# Editing a minibinder against Nodulation protein L

The target was Nodulation protein L: MKKESKSNKKKLITKLSARSTPAPTTNRDIFTRDLEGELVDMNDPECEKILAVIRETIKLTHKFNSGAHSPKKSRKLFSKIIGQKLDDKSWIIPPFYVDFGKNIRVGKNFFMNQACTFMDRGGITIGDDVFIAPKVCLTTINHDFDPYNRQATFCKPIVIGNRVWIGINVTICPGVTIGDNAIIAAGSVVTKDVPENAIVGGNPARVLKMLEFE

The starting binder: SSSSDDDEGDEEADLAAEIEVAARHLPFRREVAKQLDGLSAEEQDLILNGDGDPEWAELLRMAAEVEAAEQS

Predicted structure:
């Protein structure tokens, strides 16, 4: 059987390094380019705008993480981090760790337990009635595969549907969509989309069972 | 003027709100538990007990007790 040559591997690496880069448009700001998955050179002076948001997010996150809060106060502080007012039935338990902050959107009745990490530059969208256990990591960020350009980043969004239940110590990789009603078993590493109504588990996560709902 | 006690206060009301969050999870958890036949005991444990938080587990128990009392 034919094996891929070294030339074919090099060609694939070059293609993968470029594939996150939509053509930039005149007047597109750095935040839009970042969300759209364009390769962003962190030496670009425009990246200072990204860093300025991150510095503000660090200050807000420090305040959120500095003590026990009532559910009401936790919602207020978390709403400032993400730039979205949470509904009154949501509850987020500190600590919370986050990169950008402002690229997170959540639905109604959102529950998130302690010690979660969202690397959200590429966009994290979460539906209604989602339950997230402790130590869940969502990352939207990759670095250029070229080792001589490693400082550059490109992002892929994470989308989580409605009524999803995510177990403790789960990792969700860039570009993953999780369908409605899905359950991610504790300790899983999710590298591919999860179908609606699926229970997945393992590293890498695989479908263990399909649920039936009326 | 500033206040040192913004949202300070009613620990009983705060606990009640926390129990209400747990109560919303109970029906989903019960429905999932009915459908785990065929999975290993270890897989079922990672699904049902994968929250890893004893305080959350206690809130779930309290929510179940409130539900039972309301139905008696």
């Amino acid at each position: 059987m034919k094996k891929e040559s070294k030339s074919n591997k090099k060609k694939l690496i070059t293609k993968l390094s470029a594939r996150s880069t939509p053509a930039p448009t005149t007047n597109r700001d750095i935040f839009t380019r970042d969300l759209e998955g364009e390769l962003v050179d962190m030496n670009d002076p425009e990246c200072e705008k990204i860093l300025a948001v991150i510095r503000e997010t660090i200050k807000l996150t420090h305040k959120f993480n500095s003590g026990a809060h009532s559910p009401k106060k936790s919602r207020k502080l978390f709403s400032k981090i993400i730039g979205q007012k949470l509904d009154d039935k949501s509850w987020i338990i500190p600590p919370f760790y986050v990169d950008f902050g402002k690229n997170i959107r959540v639905g109604k009745n959102f529950f998130m337990n302690q010690a979660c990490t969202f690397m959200d530059r590429g966009g994290i969208t979460i539906g209604d009635d989602v339950f997230i256990a402790p130590k869940v990591c969502l990352t939207t960020i990759n670095h250029d595969f070229d080792p001589y350009n490693r400082q550059a980043t490109f992002c892929k969004p994470i989308v989580i549907g409605n009524r999803v239940w995510i177990g403790i110590n789960v990792t969700i990789c860039p570009g993953v969509t999780i369908g409605d009603n899905a359950i991610i078993a504790a300790g899983s590493v999710v590298t591919k989309d999860v179908p609606e109504n699926a229970i997945v588990g393992g590293n890498p996560a695989r479908v263990l069972k399909m649920l039936e709902f009326e | 003027s500033s206040s040192s006690d913004d949202d300070e206060g009613d620990e009983e009301a705060d606990l009640a709100a926390e129990i209400e969050v747990a109560a919303r999870h109970l029906p989903f958890r019960r429905e999932v538990a009915k459908q785990l036949d065929g999975l290993s005991a270890e897989e079922q444990d990672l699904i049902l007990n994968g929250d890893g938080d004893p305080e959350w587990a206690e809130l779930l128990r309290m929510a179940a007790e409130v539900e039972a009392a309301e139905q008696s």

Every structure here was modeled, and every binding outcome is a prediction from those models rather than a measurement.

1. The first candidate was Glu18Lys + Asp37Met. Glu18, on the binder's first helix, lay against target Trp91, while Asp37, in a loop, hydrogen-bonded through its backbone to target Lys209. By the model, this candidate was far less likely to bind than the starting design, which remained the running best. It could not be placed reliably on the target. Removing acidic groups and adding a lysine may have been unfavorable on a surface bordered by basic residues.

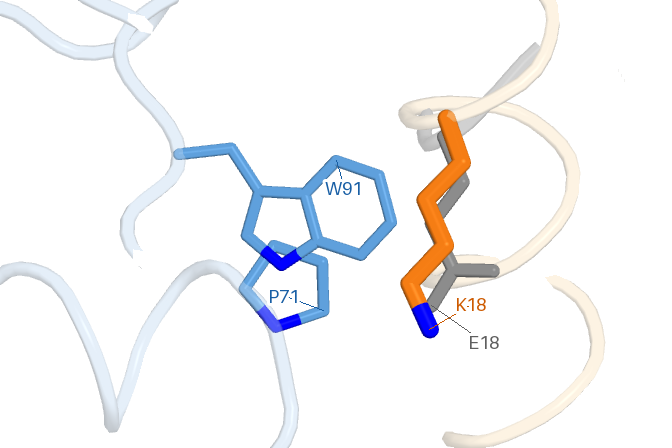
Glu18Lys beside target Pro71 and Trp91, laid onto the earlier design's pose, with the old side chain gray, the new one orange and target residues blue. Here and below, any dashes link polar atoms that lie close in one sampled model; the text follows the consensus of the predictions, so the two can differ.

2. Glu18Ile + Glu43Asp changed the same Trp91 contact along with a second-helix glutamate that formed a salt bridge with target Arg206. The predicted chance of binding fell. Ile18 still met Trp91, but Asp43 rested on target Leu208 without the salt bridge, perhaps because it was too short. Binder Asp6 also lost its salt bridge to target Lys76.

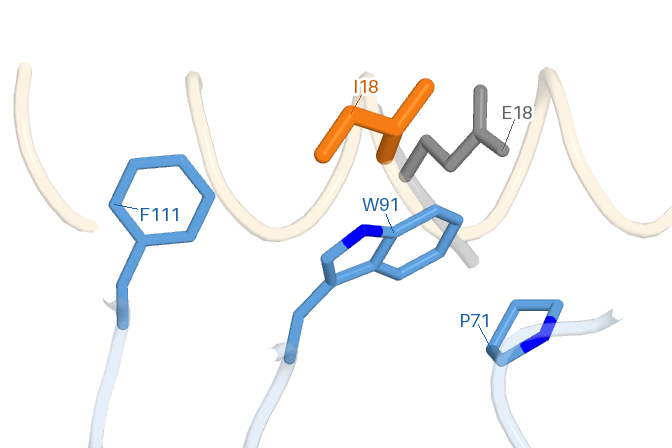
Glu18Ile with target Pro71, Trp91 and Phe111.

3. In His25Gln + Glu55Tyr, the first-helix histidine had sat against target Phe131 and Trp165, and the third-helix glutamate had no lasting target contact. The model rated this candidate more likely to bind, and it became the running best. Gln25 kept only Phe131, Tyr55 grazed target Trp91, and binder Trp56 now reached Trp91 too. Better coverage of that indole may have helped, though neither edit was tested alone.

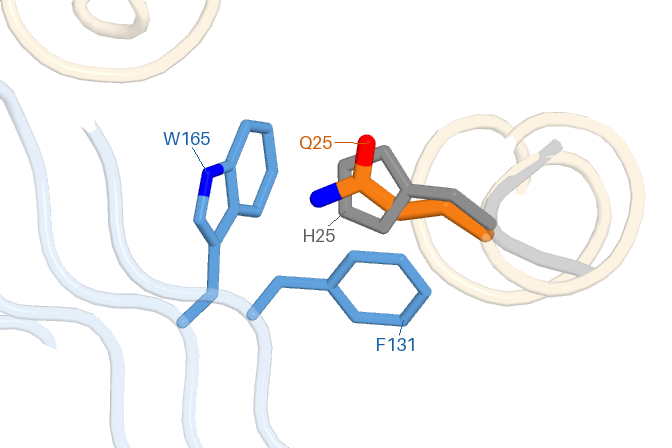
His25Gln with target Phe131 and Trp165.

4. Next came Glu18Met + Asp51Asn. Glu18 rested on target Trp91, and Asp51, in the loop after the second helix, hydrogen-bonded to target Trp165. Binding became much less likely in the model, and no dependable pose emerged. Asparagine is nearly the shape of aspartate but a weaker hydrogen-bond acceptor, which could have mattered, as could the charge lost at position 18.

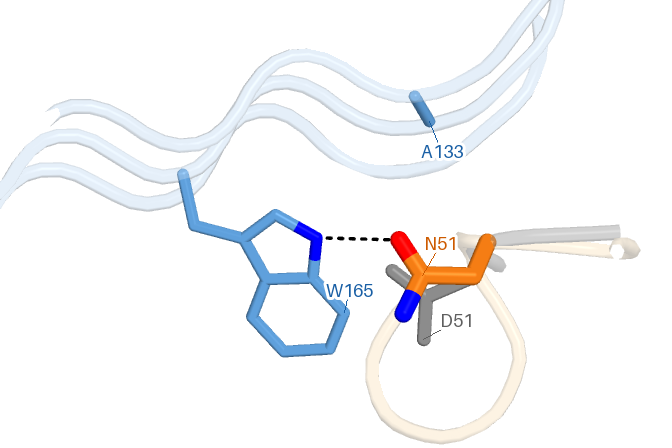
Asp51Asn with target Ala133 and Trp165.

5. Asp5Asn + Arg24Lys altered an N-terminal aspartate that brushed target Lys73 and Lys76, and a first-helix arginine that lay along target Lys89 and Asn109 and hydrogen-bonded to the Lys89 backbone. This pair was predicted to be far less likely to bind. Asn5 made no persistent contact, and Lys24 hydrogen-bonded to Asn109 but let go of Lys89. Positive charge alone seemed a poor substitute for arginine's reach and flat guanidinium group.

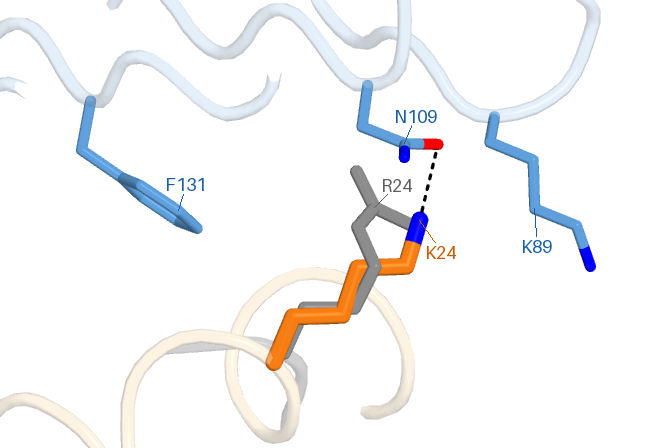
Arg24Lys with target Lys89, Asn109 and Phe131.

6. Glu18Gln + Glu43Arg replaced the glutamate on target Trp91 and the one that paired with target Arg206 and touched Leu208. The modeled likelihood of binding dropped sharply. With no trustworthy pose, the reason could only be inferred: an arginine at 43 would face Arg206 with like charge, and position 18 had again lost its carboxylate.

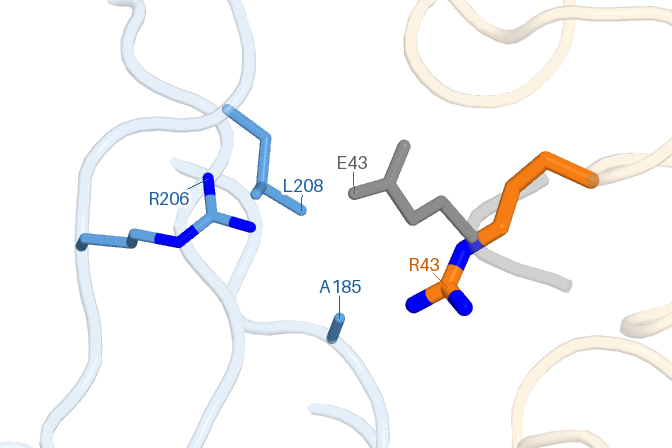
Glu43Arg, laid onto the earlier design's pose, with target Ala185, Arg206 and Leu208.

7. Gln25Arg + Val66Glu involved the glutamine against target Phe131 and a third-helix valine with no regular target contact. The candidate was much less likely to bind, by the model, which found no convincing placement for it. Arginine may have been too long or too charged for a spot that accepted histidine and glutamine, or Glu66 may have unsettled the binder's own fold.

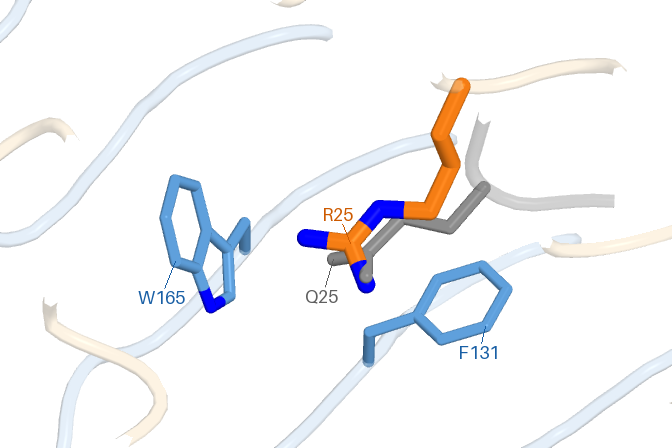
Gln25Arg with target Phe131 and Trp165.

8. With Ala17Phe + Trp56Phe, the edits fell on a first-helix alanine that only skimmed target Pro71 and a third-helix tryptophan against target Trp91, Phe111 and Phe131. Binding was predicted to be more likely, making this the new running best. Phe17 spread across target Pro71, Arg75, Lys89 and Trp91, while Phe56 kept Phe111 and Phe131. Binder Arg24 gained a hydrogen bond to target Asn109. The ring at 17 plausibly filled space that alanine had left empty, although the edit at 56 may have contributed.

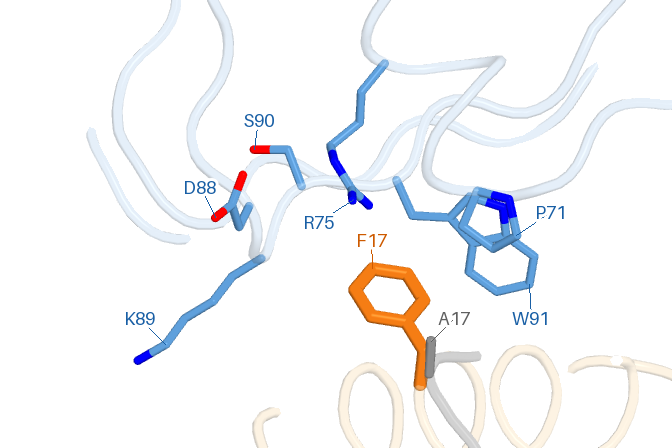
Ala17Phe with target Pro71, Arg75, Asp88, Lys89, Ser90 and Trp91.

9. Asp7Asn + Asp37Asn neutralized two loop aspartates. Asp7 had touched target His69 and Lys73 and hydrogen-bonded to Ser70, and Asp37 held target Lys209 by a backbone hydrogen bond and a salt bridge. The model saw about the same chance of binding, so the running best stood. Asn7 lost its hold on the target, and Asn37 kept only the backbone bond. The lost interactions apparently counted for little, as is common for exposed polar contacts.

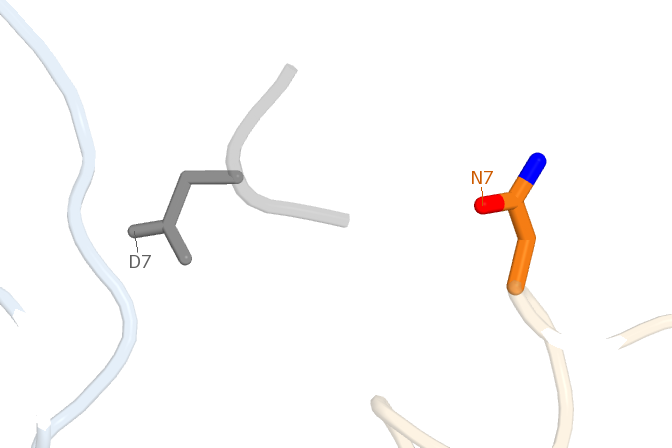
Asp7Asn, with the old binder laid onto the new pose and no target residue near enough to draw.

10. Arg29Gln + Asp37Gln changed a first-helix arginine lying on target Trp165, together with the aspartate at target Lys209. This candidate came out less likely to bind in the model. Gln29 still touched Trp165, and Gln37 retained the backbone bond without the salt bridge. Since that bridge had seemed dispensable in candidate 9, suspicion fell on position 29, where glutamine cannot offer the indole a cation–π interaction.

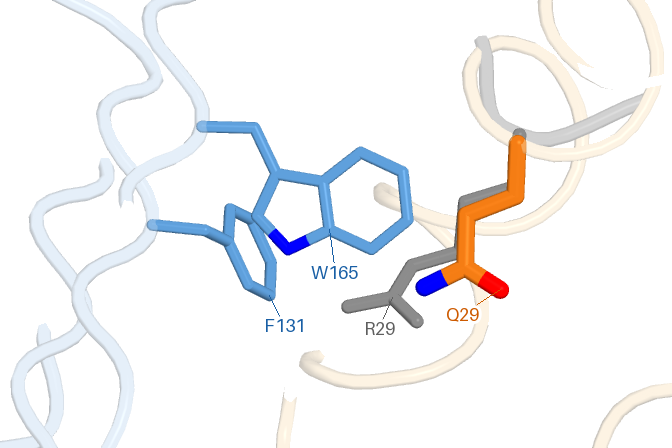
Arg29Gln with target Phe131 and Trp165.

11. Glu18Leu + Phe28Met took in the glutamate on target Trp91 and a first-helix phenylalanine nestled among target Trp165, Asn181, Ile183 and Phe213. The prediction was for a lower likelihood of binding. Leu18 stayed on Trp91, but Met28 reached only Trp165, and binder Arg24 loosened its grip. A flexible methionine probably could not cover this largely hydrophobic patch as the ring had, though Leu18 may have shared the cost.

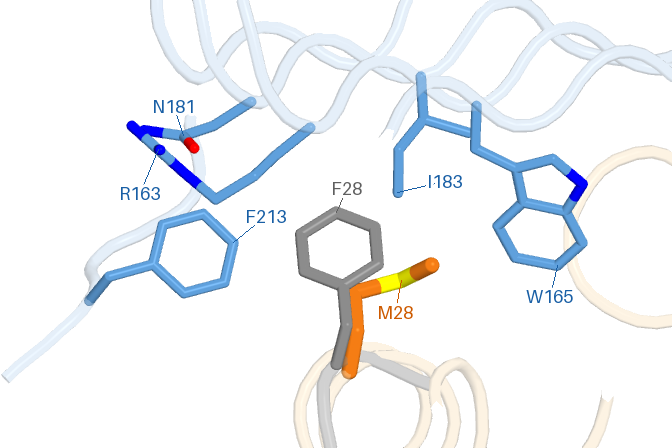
Phe28Met with target Arg163, Trp165, Asn181, Ile183 and Phe213.

12. In Asp7His + Gly50Arg, the aspartate had contacted target His69, Ser70 and Lys73, and the loop glycine had made a backbone-to-backbone hydrogen bond with target Ile168. By the model, the result was less likely to bind. His7 had no stable contact. Arg50 leaned on target Ala186 without the Ile168 bond, and neighboring binder Asp51 lost its bond to target Trp165. Asp7 had been replaceable before, so a side chain at 50 distorting the loop seemed the likelier cause.

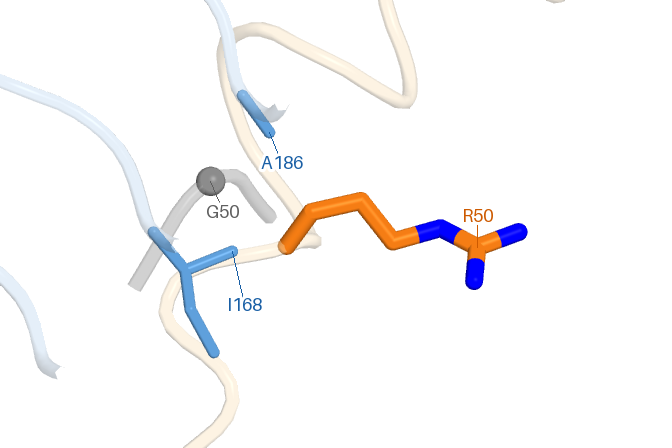
Gly50Arg with target Ile168 and Ala186.

13. Arg24Gln + Leu36Trp replaced the arginine hydrogen-bonded to target Asn109 and the Lys89 backbone, and a loop leucine in glancing contact with target Ile199 and Lys209. The predicted likelihood of binding fell a long way. Gln24 hardly reached either former partner, and Trp36 found no consistent target contact. As with lysine in candidate 5, the substitute at 24 failed to hold Lys89, which suggested that arginine's geometry mattered.

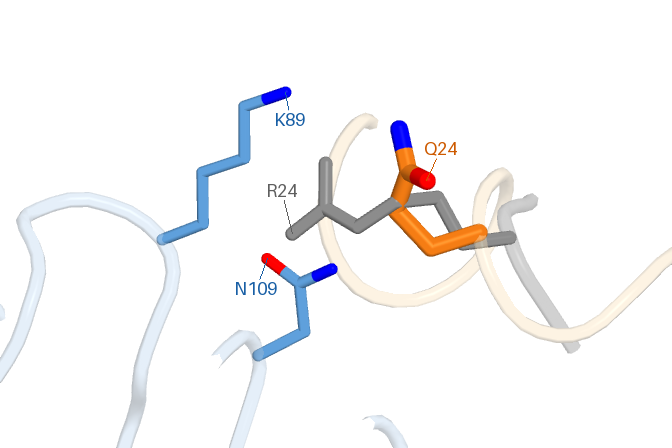
Arg24Gln with target Lys89 and Asn109.

14. Phe17Tyr + Gly50Ile added a hydroxyl to the ring against target Pro71, Arg75, Lys89 and Trp91, and a side chain to the glycine bonded to target Ile168. The model judged the candidate less likely to bind. Yet Tyr17 kept the packing and added hydrogen bonds to Arg75 and the target backbone from Asp88 to Ser90. Ile50 kept the Ile168 bond and touched target Trp165 and Gly167, while binder Leu46 lost its backbone bond to target Ala186. Loop strain or the cost of burying a hydroxyl may have outweighed the gains, but the contacts did not settle it.

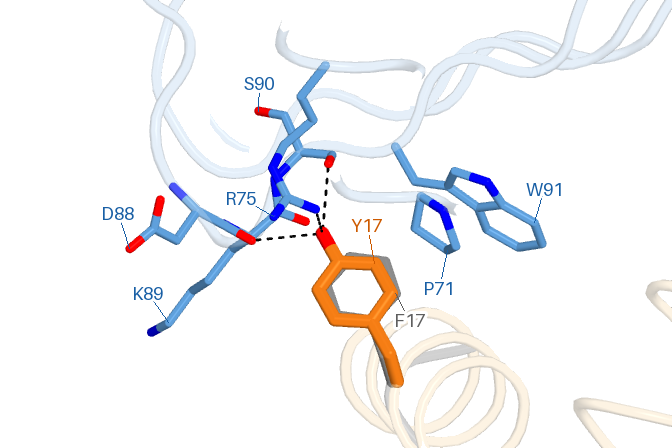
Phe17Tyr with target Pro71, Arg75, Asp88, Lys89, Ser90 and Trp91.

15. Leu39Ser + Ile47Phe concerned a loop leucine on target Leu208 and Lys209 and a second-helix isoleucine on target Ile199. Binding was far less likely, according to the model. Ser39 only grazed Lys209, while Phe47 touched target Ala185, Ile199 and Leu208. Backbone hydrogen bonds disappeared from binder Gln35 and Asp37 to Lys209, and from binder Leu46 to target Ala186. Shrinking one side chain and enlarging the other probably shifted this whole segment.

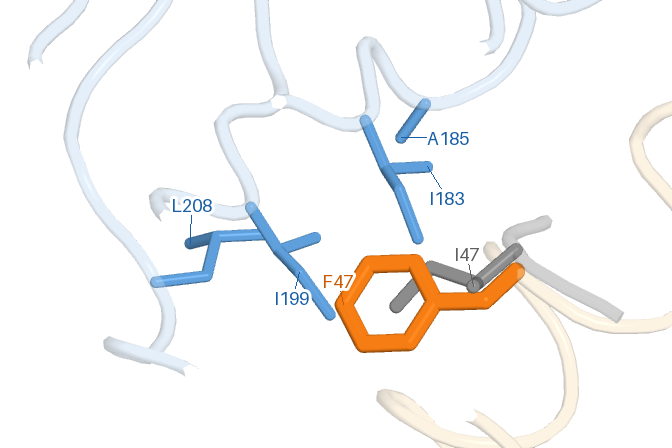
Ile47Phe with target Ile183, Ala185, Ile199 and Leu208.

16. Gln35Ser + Leu39Tyr changed that same leucine and the glutamine ending the first helix, which touched target Leu211 and hydrogen-bonded to Lys209 and the Glu212 backbone. The model made this candidate much less likely to bind. Ser35 kept Lys209 and Leu211 but fell short of Glu212. Tyr39 traded packing on target Leu208 for a hydrogen bond to its backbone, and binder Leu46 again lost its bond to target Ala186. Both substitutes at 39 had given up the Leu208 packing, hinting that leucine helped seat this region.

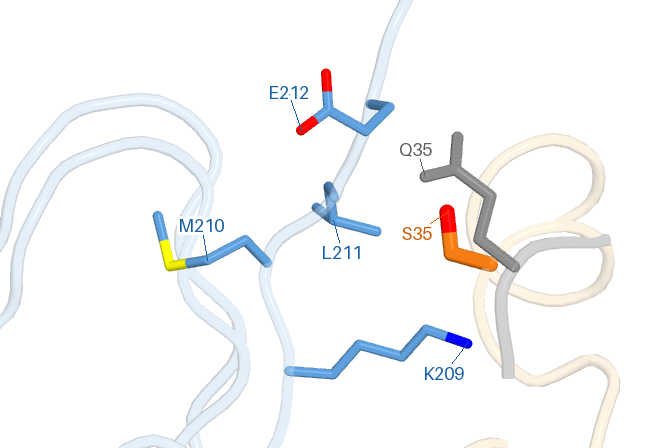
Gln35Ser with target Lys209, Met210, Leu211 and Glu212.

17. Leu36Lys + Leu46Pro altered the loop leucine that skimmed target Ile199 and Lys209, and the second-helix leucine that lay on target Ala186 and shared a backbone hydrogen bond with it. Predicted binding became less likely. Lys36 did not engage the target, Pro46 preserved the Ala186 interactions, and farther off, binder Phe17 and Arg24 lost some contacts. The local contacts explained little, though proline may have strained the helix, or either leucine may have supported the binder's fold.

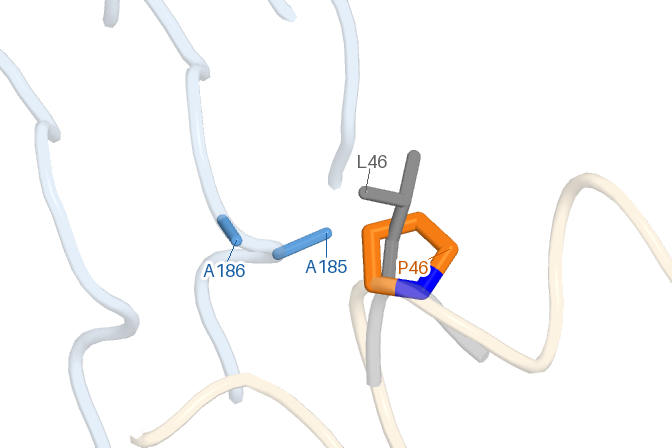
Leu46Pro with target Ala185 and Ala186.

The best design overall was candidate 8, carrying Ala17Phe + His25Gln + Glu55Tyr + Trp56Phe. By the model, it was far more likely to bind than the starting design, and its interface was predicted with confidence.

Its sequence: SSSSDDDEGDEEADLAFEIEVAARQLPFRREVAKQLDGLSAEEQDLILNGDGDPYFAELLRMAAEVEAAEQS

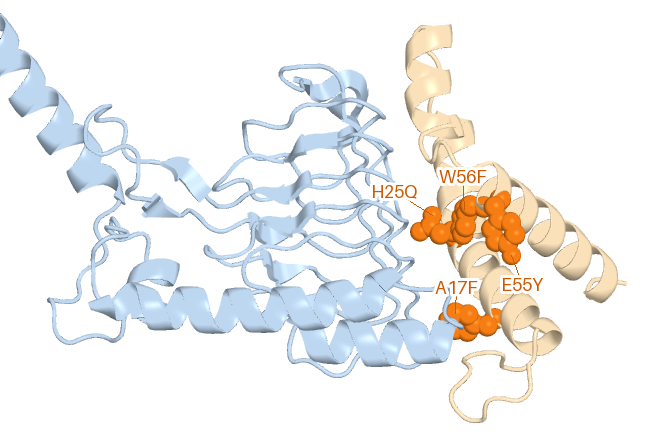
The final complex, with the target pale blue, the binder pale orange and side chains that differ from the start as orange spheres.

The predictions favored a binder that covered the target's aromatic surface with well-fitted nonpolar side chains. Binder Phe17 lay between target Pro71 and Trp91, and Val21, Phe56 and Leu59 extended the coverage across Trp91, Phe111 and Phe131. A ring at binder position 28 suited the patch around target Trp165, Ile183 and Phe213, while aliphatic Leu39 and Ile47 suited target Leu208 and Ile199.

Among the binder's polar positions, the model preferred arginine at 24 for target Lys89 and Asn109, glutamine at 25 beside Phe131, Arg29 and Asp51 at Trp165, and a glutamine at 35 long enough to reach Glu212. Glycine at 50 and the backbone bonds to target Ile168, Ala186 and Lys209 also appeared worth preserving, whereas the aspartates at 7 and 37 could become asparagine with little predicted change.

The predictions argued against replacing binder Glu18, placing arginine at 25 or 43, adding a side chain at 50, or putting proline at 46. Because the edits always came in pairs, these preferences remained inferences. Extra contacts were no guarantee of better predicted binding, particularly when they came with the loss of backbone hydrogen bonds.